# A nanobody against a Patescibacteria methyltransferase

Let's begin with the surface our nanobody covered: a largely nonpolar patch, edged with polar side chains, on a SAM-dependent methyltransferase from the Patescibacteria group. Everything you'll hear, structures and outcomes alike, came from computed models of the interface, with nothing measured.

Here is the target: MTTSNLLKHTSHNPLQQLLIRNYYQRLIALLKKLPVVSILDAGCGEGFTLNRLRSERIGKQLSGIDNSTAALKLAIKIHPRFHYTAGNIYKLPYPAGKFDLVICTEVLEHLQYPVTAVNEVKRVSQKYCLFSVPHEPWFRLVNFFRGKYISTWGNHPEHIQHWSKMSFSRLISQTGLKLIAEITAFPWLIILAKKNHSN

And the starting nanobody, numbered sequentially: QVQLVESGGGLVQAGGSLRLSCAASGSISNWVVQGWYRQAPGKQRELVAAIFSGGNILYADSVKGRFTISRDNAKNTVYLQMNSLKPGDTAVYYCNLILRRGSAFGDYWGQGTQVTVSS

Modelled complex:
């Protein structure tokens, strides 16, 4: 939830800070080479990703949308320099192709209909989309064979969607987006995709 | 809920060895990283070593080559083998566990175990 995201980004634990720093380093490396001006962060929460994009000089017109008024209230207070809108990722209040790049990070794992959300992100994007989700790694099965754990490991109760690298790639590509990059930024997966040519 | 119990601390002469253990109970299937911190009197808590569920290991420069972190996945227990101990290693050692909780992290600590290295 948005409060949990705020705690993650303000943690004093060096190990948590290392994980967050690695995530953003990998995210920025993918985006820095893109010729983009307008950016939407769909599911922007408290605006931490938007603030990082600004500090790295990625894009010029940075906007955020989130369905949590509590998260947006904090975003306006903490990161006041961006255009924030309350809205629903299943029906984004923008015309097709409004933004050069749409970012959707840490959102899809909470959704009942993630394909619908990916299609809306695709629709409002002119050219590029970036997605990230928690990595639900296959090594749980390996540990079962090696370590004699009980038959199943529990998933985190706040997640209703769980993805391997393959299933996450399939989720995105089934909407017709072309995958440009697929990387792991432990413990997250990141996909950069673009819209196909109309011809 | 998650509980961490450290053991293996004590008094040891310089040059000696100790092995710390940290047993985790509760549901930790989504663990991300376990680590050891230490805090000497009058100093800030500092990271000593960490082991990530992906296999990577991190050490503080001050303990490289002397300390070894390892994990027994079957017992949900992390270890810190401390060799060639110096009086400057005297501290309370804390076990830390970070696990994924939704879009955030669960952050759990043990009560600490005292390590005292006499000269």
């Amino acid at each position: 939830m948005t409060t949990s995201n705020l705690l993650k980004h303000t943690s004093h634990n060096p190990l948590q800070q290392l994980l967050i720093r690695n995530y953003y380093q990998r995210l920025i490396a993918l985006l820095k080479k893109l010729p983009v001006v307008s950016i939407l962060d769909a599911g922007c929460g408290e605006g931490f990703t938007l603030n990082r994009l600004r500090s790295e000089r990625i894009g010029k017109q940075l906007s955020g949308i989130d369905n949590s008024t509590a998260a947006l209230k904090l975003a306006i207070k903490i990161h006041p320099r961006f255009h924030y809108t309350a809205g629903n990722i299943y029906k984004l209040p923008y015309p097709a192709g409004k933004f050069d790049l749409v970012i959707c990070t840490e959102v899809l794992e909470h959704l009942q209909y993630p394909v619908t959300a990916v299609n809306e992100v695709k629709r409002v994007s002119q050219k590029y989309c970036l997605f990230s989700v928690p990595h639900e790694p296959w090594f749980r099965l390996v540990n079962f064979f090696r370590g004699k754990y009980i038959s199943t490991w529990g998933n985190h109760p706040e997640h209703i969607q769980h993805w391997s690298k393959m299933s996450f790639s399939r989720l995105i590509s089934q909407t017709g987006l072309k995958l440009i990059a697929e990387i792991t930024a432990f413990p997250w997966l990141i996909i950069l995709a673009k819209k196909n040519h109309s011809n | 809920q998650v509980q961490l119990v450290e053991s293996g601390g004590g008094l040891v002469q310089a040059g000696g060895s100790l092995r710390l253990s940290c047993a985790a109970s509760g549901s930790i299937s989504n663990w991300v990283v376990q680590g050891w911190y230490r805090q000497a009197p009058g100093k800030q808590r500092e990271l000593v070593a960490a082991i990530f569920s992906g296999g990577n290991i991190l050490y503080a420069d001050s303990v490289k080559g002397r300390f070894t972190i390892s994990r027994d996945n079957a017992k949900n227990t992390v270890y810190l083998q401390m060799n060639s101990l110096k009086p400057g290693d005297t501290a309370v050692y804390y076990c830390n566990l970070i696990l994924r909780r939704g879009s955030a992290f669960g952050d759990y600590w043990g009560q600490g175990t005292q390590v005292t290295v006499s000269s």

At the outset, the nanobody's Val33, Tyr37, Leu47, Ala50 and Ile98 surrounded target Leu15, while its Val32 and Phe52 met target Leu19 and Phe186. Each design added mutations to the best nanobody so far, which I'll call the parent sequence.

## Ser29 to Arg, Phe105 to Tyr, Asp107 to His

Ser29, in CDR1, had no steady contact. In CDR3, Phe105 lay against target Lys8, Gln16, Leu19, Ile20 and Trp188, and Asp107 hydrogen-bonded to target Asn13 and Gln16.

Predicted affinity was severely compromised, and no reliable pose emerged. Burying a hydroxyl or disturbing those hydrogen bonds could have been costly, but I can't separate the mutations.

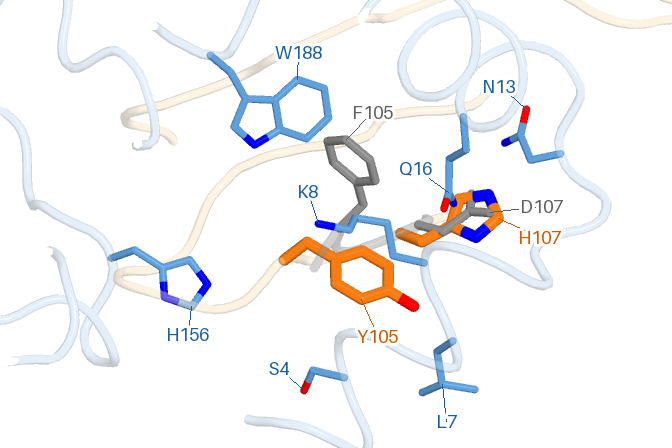
Phe105 to Tyr and Asp107 to His near target Asn13, Gln16 and Trp188, with old side chains gray, new ones orange and target residues blue. Here and below, any dashes link polar atoms that lie close in one sampled model; the description keeps to bonds found in a majority of the models.

## Asn30 to Tyr, Ser53 to Ile, Gly102 to His

Asn30 in CDR1 and Gly102 in CDR3 had no lasting partners, and Ser53 in CDR2 grazed target Phe186.

The computed binding call was much weaker than for the parent sequence. The model couldn't place this nanobody with confidence; the added bulk may have crowded its loops.

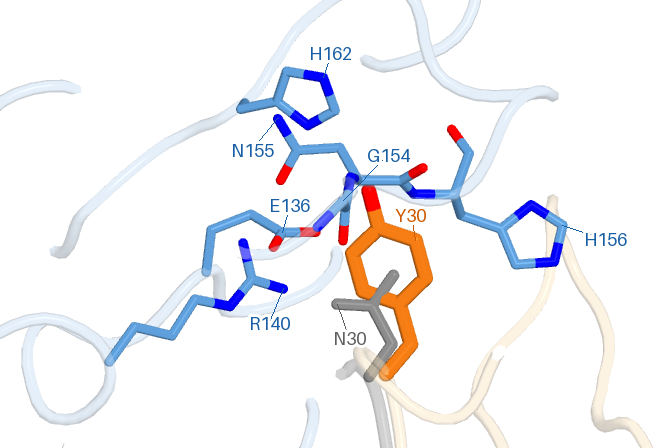
Asn30 to Tyr near target Glu136 and Arg140.

## Arg100 to Glu, Arg101 to Val

Within CDR3, Arg100 rested on target Pro134, while Arg101 held nothing consistently.

Relative to the parent sequence, the pair seemed to strongly disfavor complex formation in the model, leaving no dependable pose. Glutamate may have suited the nonpolar proline poorly, though the valine could also have mattered.

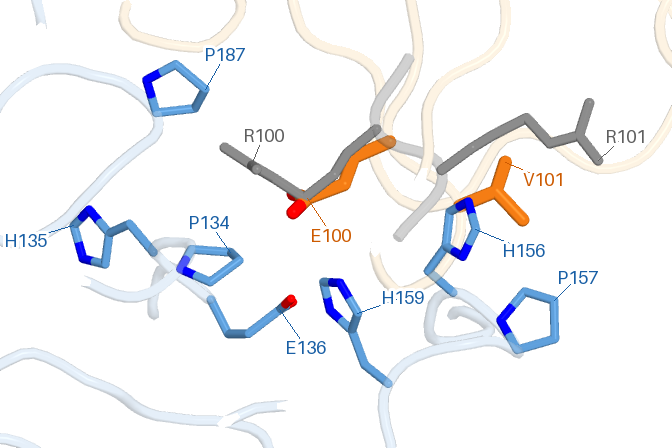
Arg100 to Glu and Arg101 to Val near target Pro134 and Glu136.

## Val32 to Met, Ser53 to Phe, Ile98 to Tyr

Val32 in CDR1 touched target Leu19, Phe186 and Pro187, and Ser53 skimmed that same phenylalanine. Ile98 in CDR3 sat on target Leu15 and Gln16.

Expected affinity fell sharply, and the placement became uncertain. Perhaps the larger side chains overfilled an already snug surface.

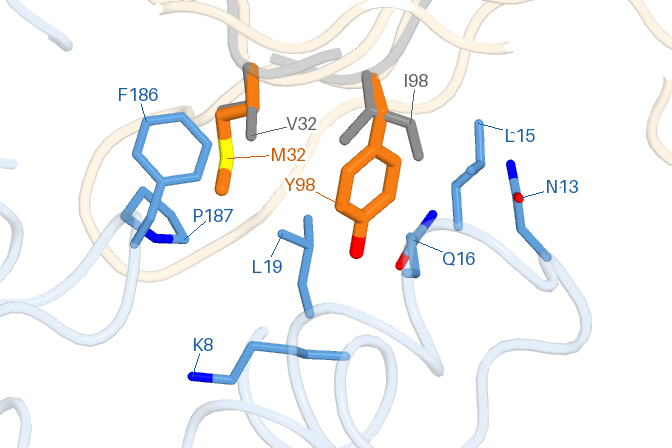
Ile98 to Tyr and Val32 to Met near target Leu15, Leu19 and Phe186.

## Gly102 to Asn, Ala104 to Val

At the CDR3 tip, Gly102 had no regular partner and Ala104 leaned on target Ser4.

Binding was predicted to weaken greatly, with no trustworthy pose. Losing glycine and adding a branched side chain both restrict a backbone, so the turn may have suffered.

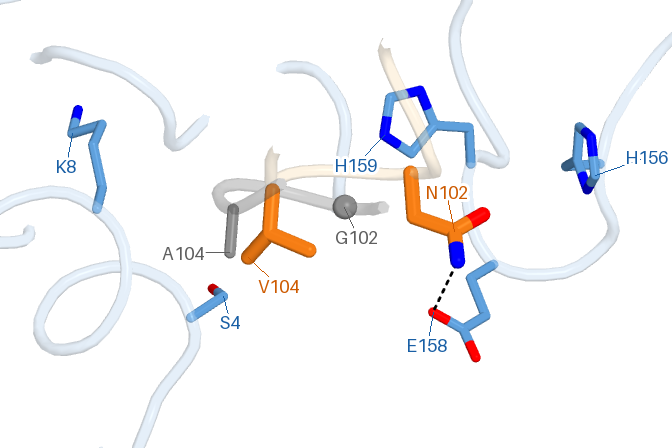
Gly102 to Asn and Ala104 to Val near target Ser4 and Lys8.

## Asn30 to Thr, Gly35 to His, Leu58 to Tyr

Asn30 lacked a stable contact. Gly35 in CDR1 just reached target Leu15, and Leu58 in CDR2 just reached target Leu18.

These mutations were computed to work heavily against the complex, and no convincing arrangement appeared. Histidine might have taken the leucine's space at position 35, but this design couldn't establish that.

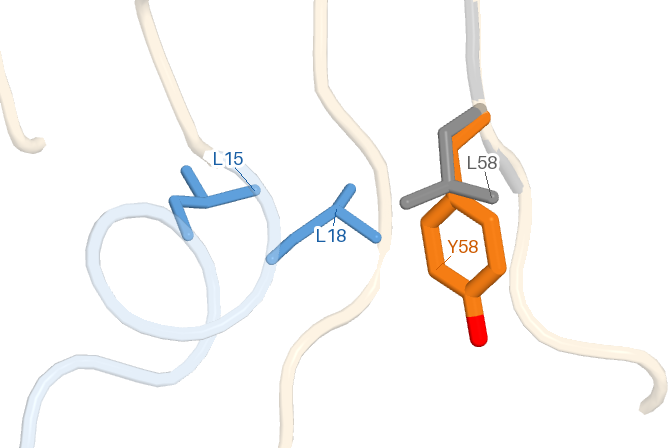
Leu58 to Tyr near target Leu15 and Leu18.

## Ser103 to Gly

Ser103, in CDR3, made a backbone hydrogen bond to target Lys8.

Modelled affinity dropped steeply, and the pose was no longer reliable. Glycine could still make that bond, so I suspect extra loop flexibility.

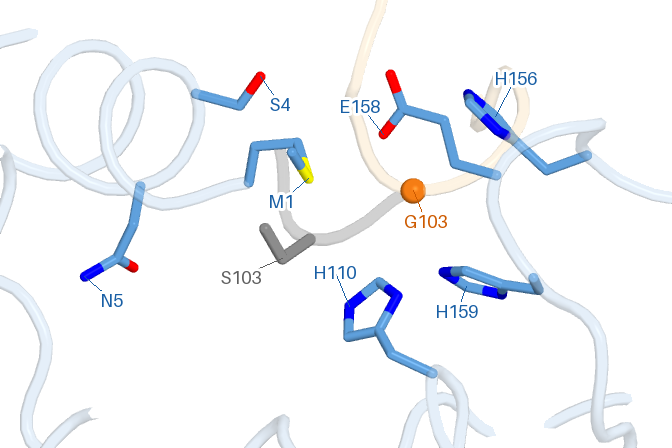
Ser103 to Gly near target Ser4 and His110.

## Gly35 to Glu

Gly35 brushed target Leu15, among the nanobody residues enclosing it.

The predicted binding call was far weaker, without a credible pose. As with histidine, a sizeable polar group probably intruded where the leucine needed to sit.

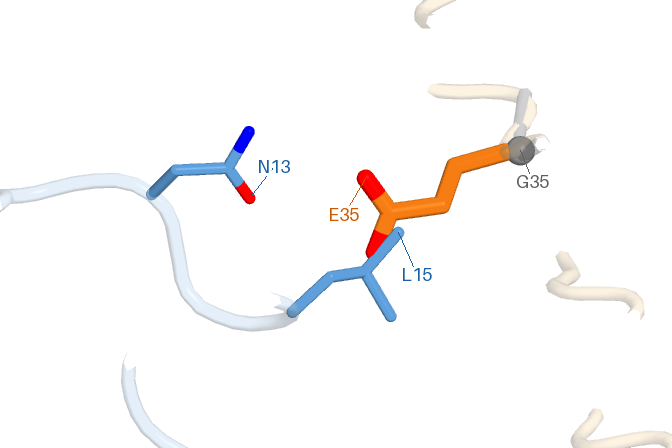
Gly35 to Glu near target Asn13 and Leu15.

## Arg100 to Tyr

Arg100's steady partner was target Pro134.

Relative to the parent sequence, tyrosine was predicted to favor complex formation, and this design became the new parent. The tyrosine kept that proline, added packing on target Pro187 and Trp188, and hydrogen-bonded to the tryptophan. An uncharged side chain probably suited these rings better.

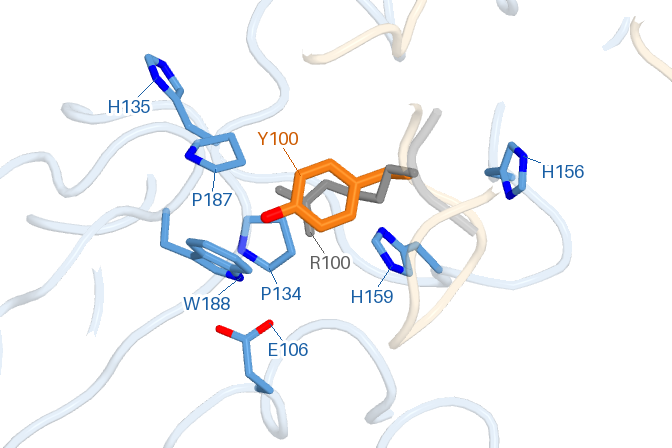
Arg100 to Tyr near target Pro134, Pro187 and Trp188.

## Tyr100 to Leu, Ser103 to Phe

Tyr100 lay across target Pro134, Pro187 and Trp188, bonding to the last, while Ser103's backbone bonded to target Lys8.

Predicted affinity improved, and both mutations were carried forward. Leu100 kept the packing without the hydrogen bond, Phe103 traded the lysine for target His110, and nanobody Phe105 regained contact with target Ile20. More nonpolar contact plausibly outweighed the lost bonds, though neither mutation could take sole credit.

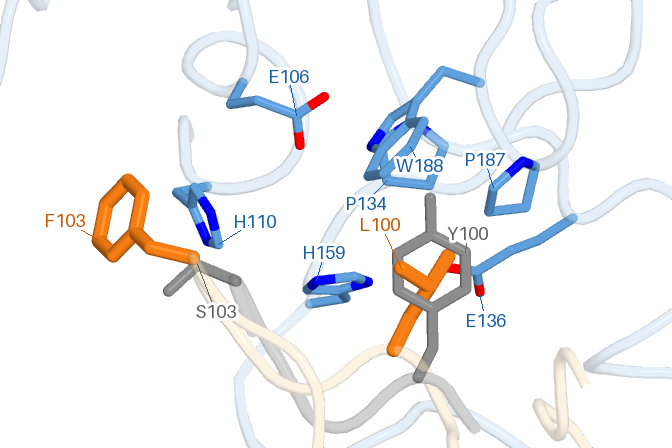
Tyr100 to Leu and Ser103 to Phe near target His110, Pro134 and Trp188.

## Ser53 to Arg, Ala104 to Glu, Asp107 to Gln

Ser53 hardly touched target Phe186, Ala104 now had no steady contact, and Asp107 bonded to target Asn13 and Gln16.

Computed binding weakened markedly, so the parent sequence stayed. In a shifted pose, Arg53 met target Pro137, Glu104 grazed target Ser4 and Leu7, and Gln107 kept both hydrogen-bond partners while packing on the asparagine. These contacts didn't explain the loss, though the new charges may have contributed.

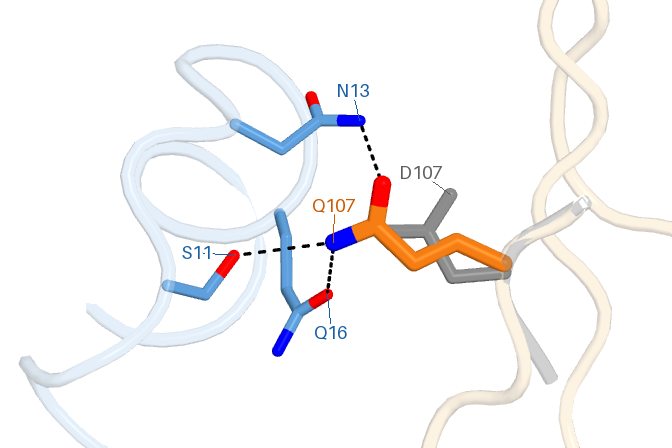
Asp107 to Gln near target Asn13 and Gln16.

## Gln34 to Asn

Gln34, in CDR1, made no consistent contact with the target.

In the model, this mutation left complex formation essentially unaffected, and it wasn't kept. Asn34 found no partner either, which may be why. The pose did move, bringing nanobody Asn30 onto target Glu136 and nanobody Phe103 onto target Glu106.

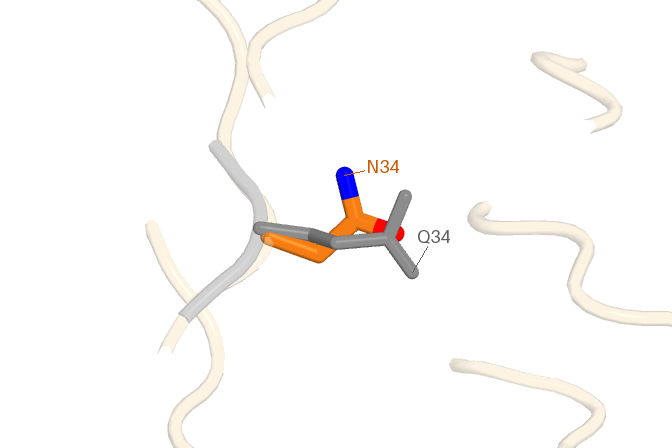
Gln34 to Asn, with no target residue close enough to draw.

## Gly54 to Asn, Phe105 to Leu, Asp107 to Gln

Gly54 in CDR2 skimmed target Phe186. Phe105 covered target Gln16, Leu19, Ile20 and Trp188, and Asp107 bonded to target Asn13 and Gln16.

Expected affinity rose, making this the parent sequence. Asn54 packed on target Phe186. Leu105 gave up target Ile20 but gained a backbone hydrogen bond to target Gln16, while Gln107 preserved the aspartate's bonds and packed on target Asn13.

As the pose shifted, nanobody Phe103 left target His110 for Tyr23, Glu106 and Val133. The smaller leucine may have let CDR3 settle deeper, but the gain belonged to the mutations as a group.

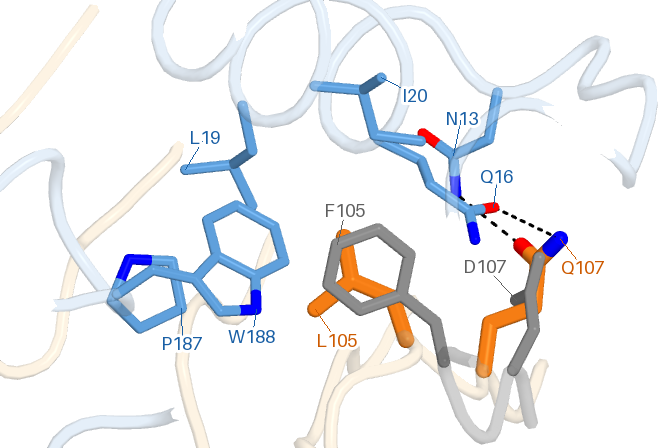
Phe105 to Leu and Asp107 to Gln near target Asn13, Gln16 and Trp188.

## Phe103 to Ala

Phe103 sat among target Leu6, Tyr23, Glu106, Glu109, Ser132, Val133, Pro134 and Trp188, its backbone hydrogen-bonded to the tryptophan.

The predicted binding call was weaker, and phenylalanine stayed. Ala103 only brushed target Met1, Lys8, Glu106, Glu109 and His110. The pose moved, and nanobody Leu105 lost its backbone bond to target Gln16, suggesting that the ring had both filled a pocket and anchored the loop.

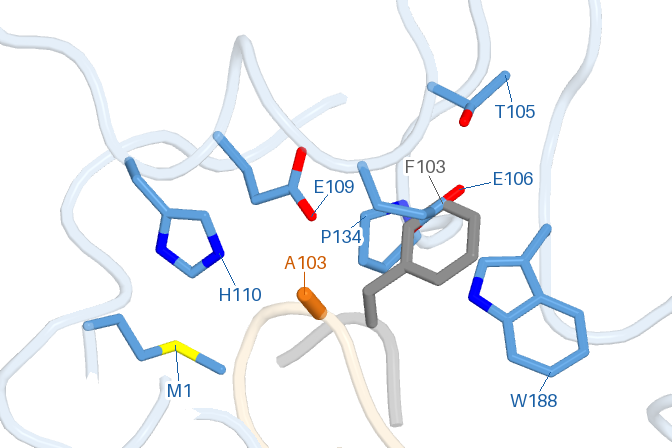
Phe103 to Ala near target Glu106, Pro134 and Trp188.

## Asn30 to Tyr, Gln107 to Tyr

Asn30 lightly touched target Arg140, and Gln107 hydrogen-bonded to target Asn13 and Gln16.

Relative to the parent sequence, these tyrosines were predicted to strongly disfavor the complex, and no firm pose remained. A ring at 107 might have disrupted the polar pairing, but Tyr30 had also appeared in an earlier unsuccessful design, so either could have been responsible.

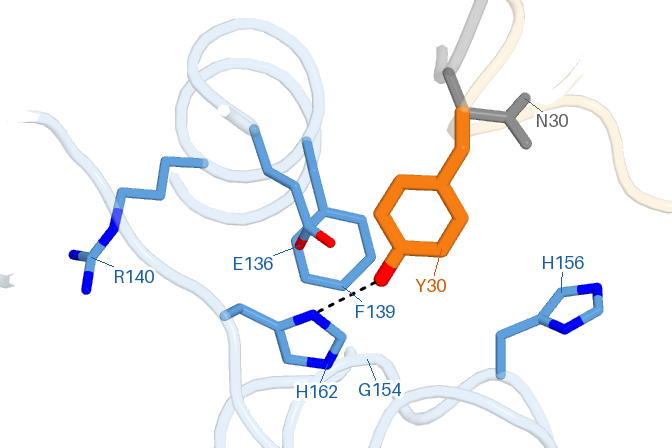
Asn30 to Tyr near target Glu136, Phe139 and Arg140.

## What this target wanted

The best design carried Gly54 to Asn, Arg100 to Leu, Ser103 to Phe, Phe105 to Leu and Asp107 to Gln. Its predicted binding was far better than the start's, with a confidently modelled interface.

Here is its sequence: QVQLVESGGGLVQAGGSLRLSCAASGSISNWVVQGWYRQAPGKQRELVAAIFSNGNILYADSVKGRFTISRDNAKNTVYLQMNSLKPGDTAVYYCNLILLRGFALGQYWGQGTQVTVSS

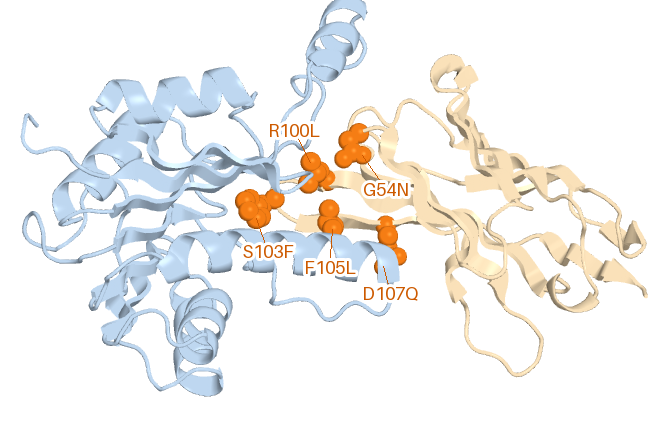
The whole final complex, target pale blue and nanobody pale orange, with mutated side chains as orange spheres.

So what did the predictions favor? They favored keeping nanobody Val33, Tyr37, Leu47, Ala50 and Ile98 around target Leu15, with Gly35 leaving room. Nanobody Val32 and Phe52 covered target Leu19 and Phe186, with Asn54 joining at the phenylalanine. At the edge, nanobody Ser29 met target Phe139 and Tyr149.

In CDR3, they favored leucine or tyrosine at 100 against target Pro134 and Pro187, an aromatic ring at 103 between target Tyr23 and Trp188, and leucine at 105 beside target Leu19. Target Asn13 was served by hydrogen bonds from nanobody Tyr37, Asn96 and Gln107, the last also reaching target Gln16.

The clearest things to avoid were glutamate at nanobody position 35 and glycine or alanine at 103. Designs with bulk at 53, rings at 107 or substitutions at 30 or 102 also fared poorly in prediction, but those mutations always came with others, so treat them as cautions.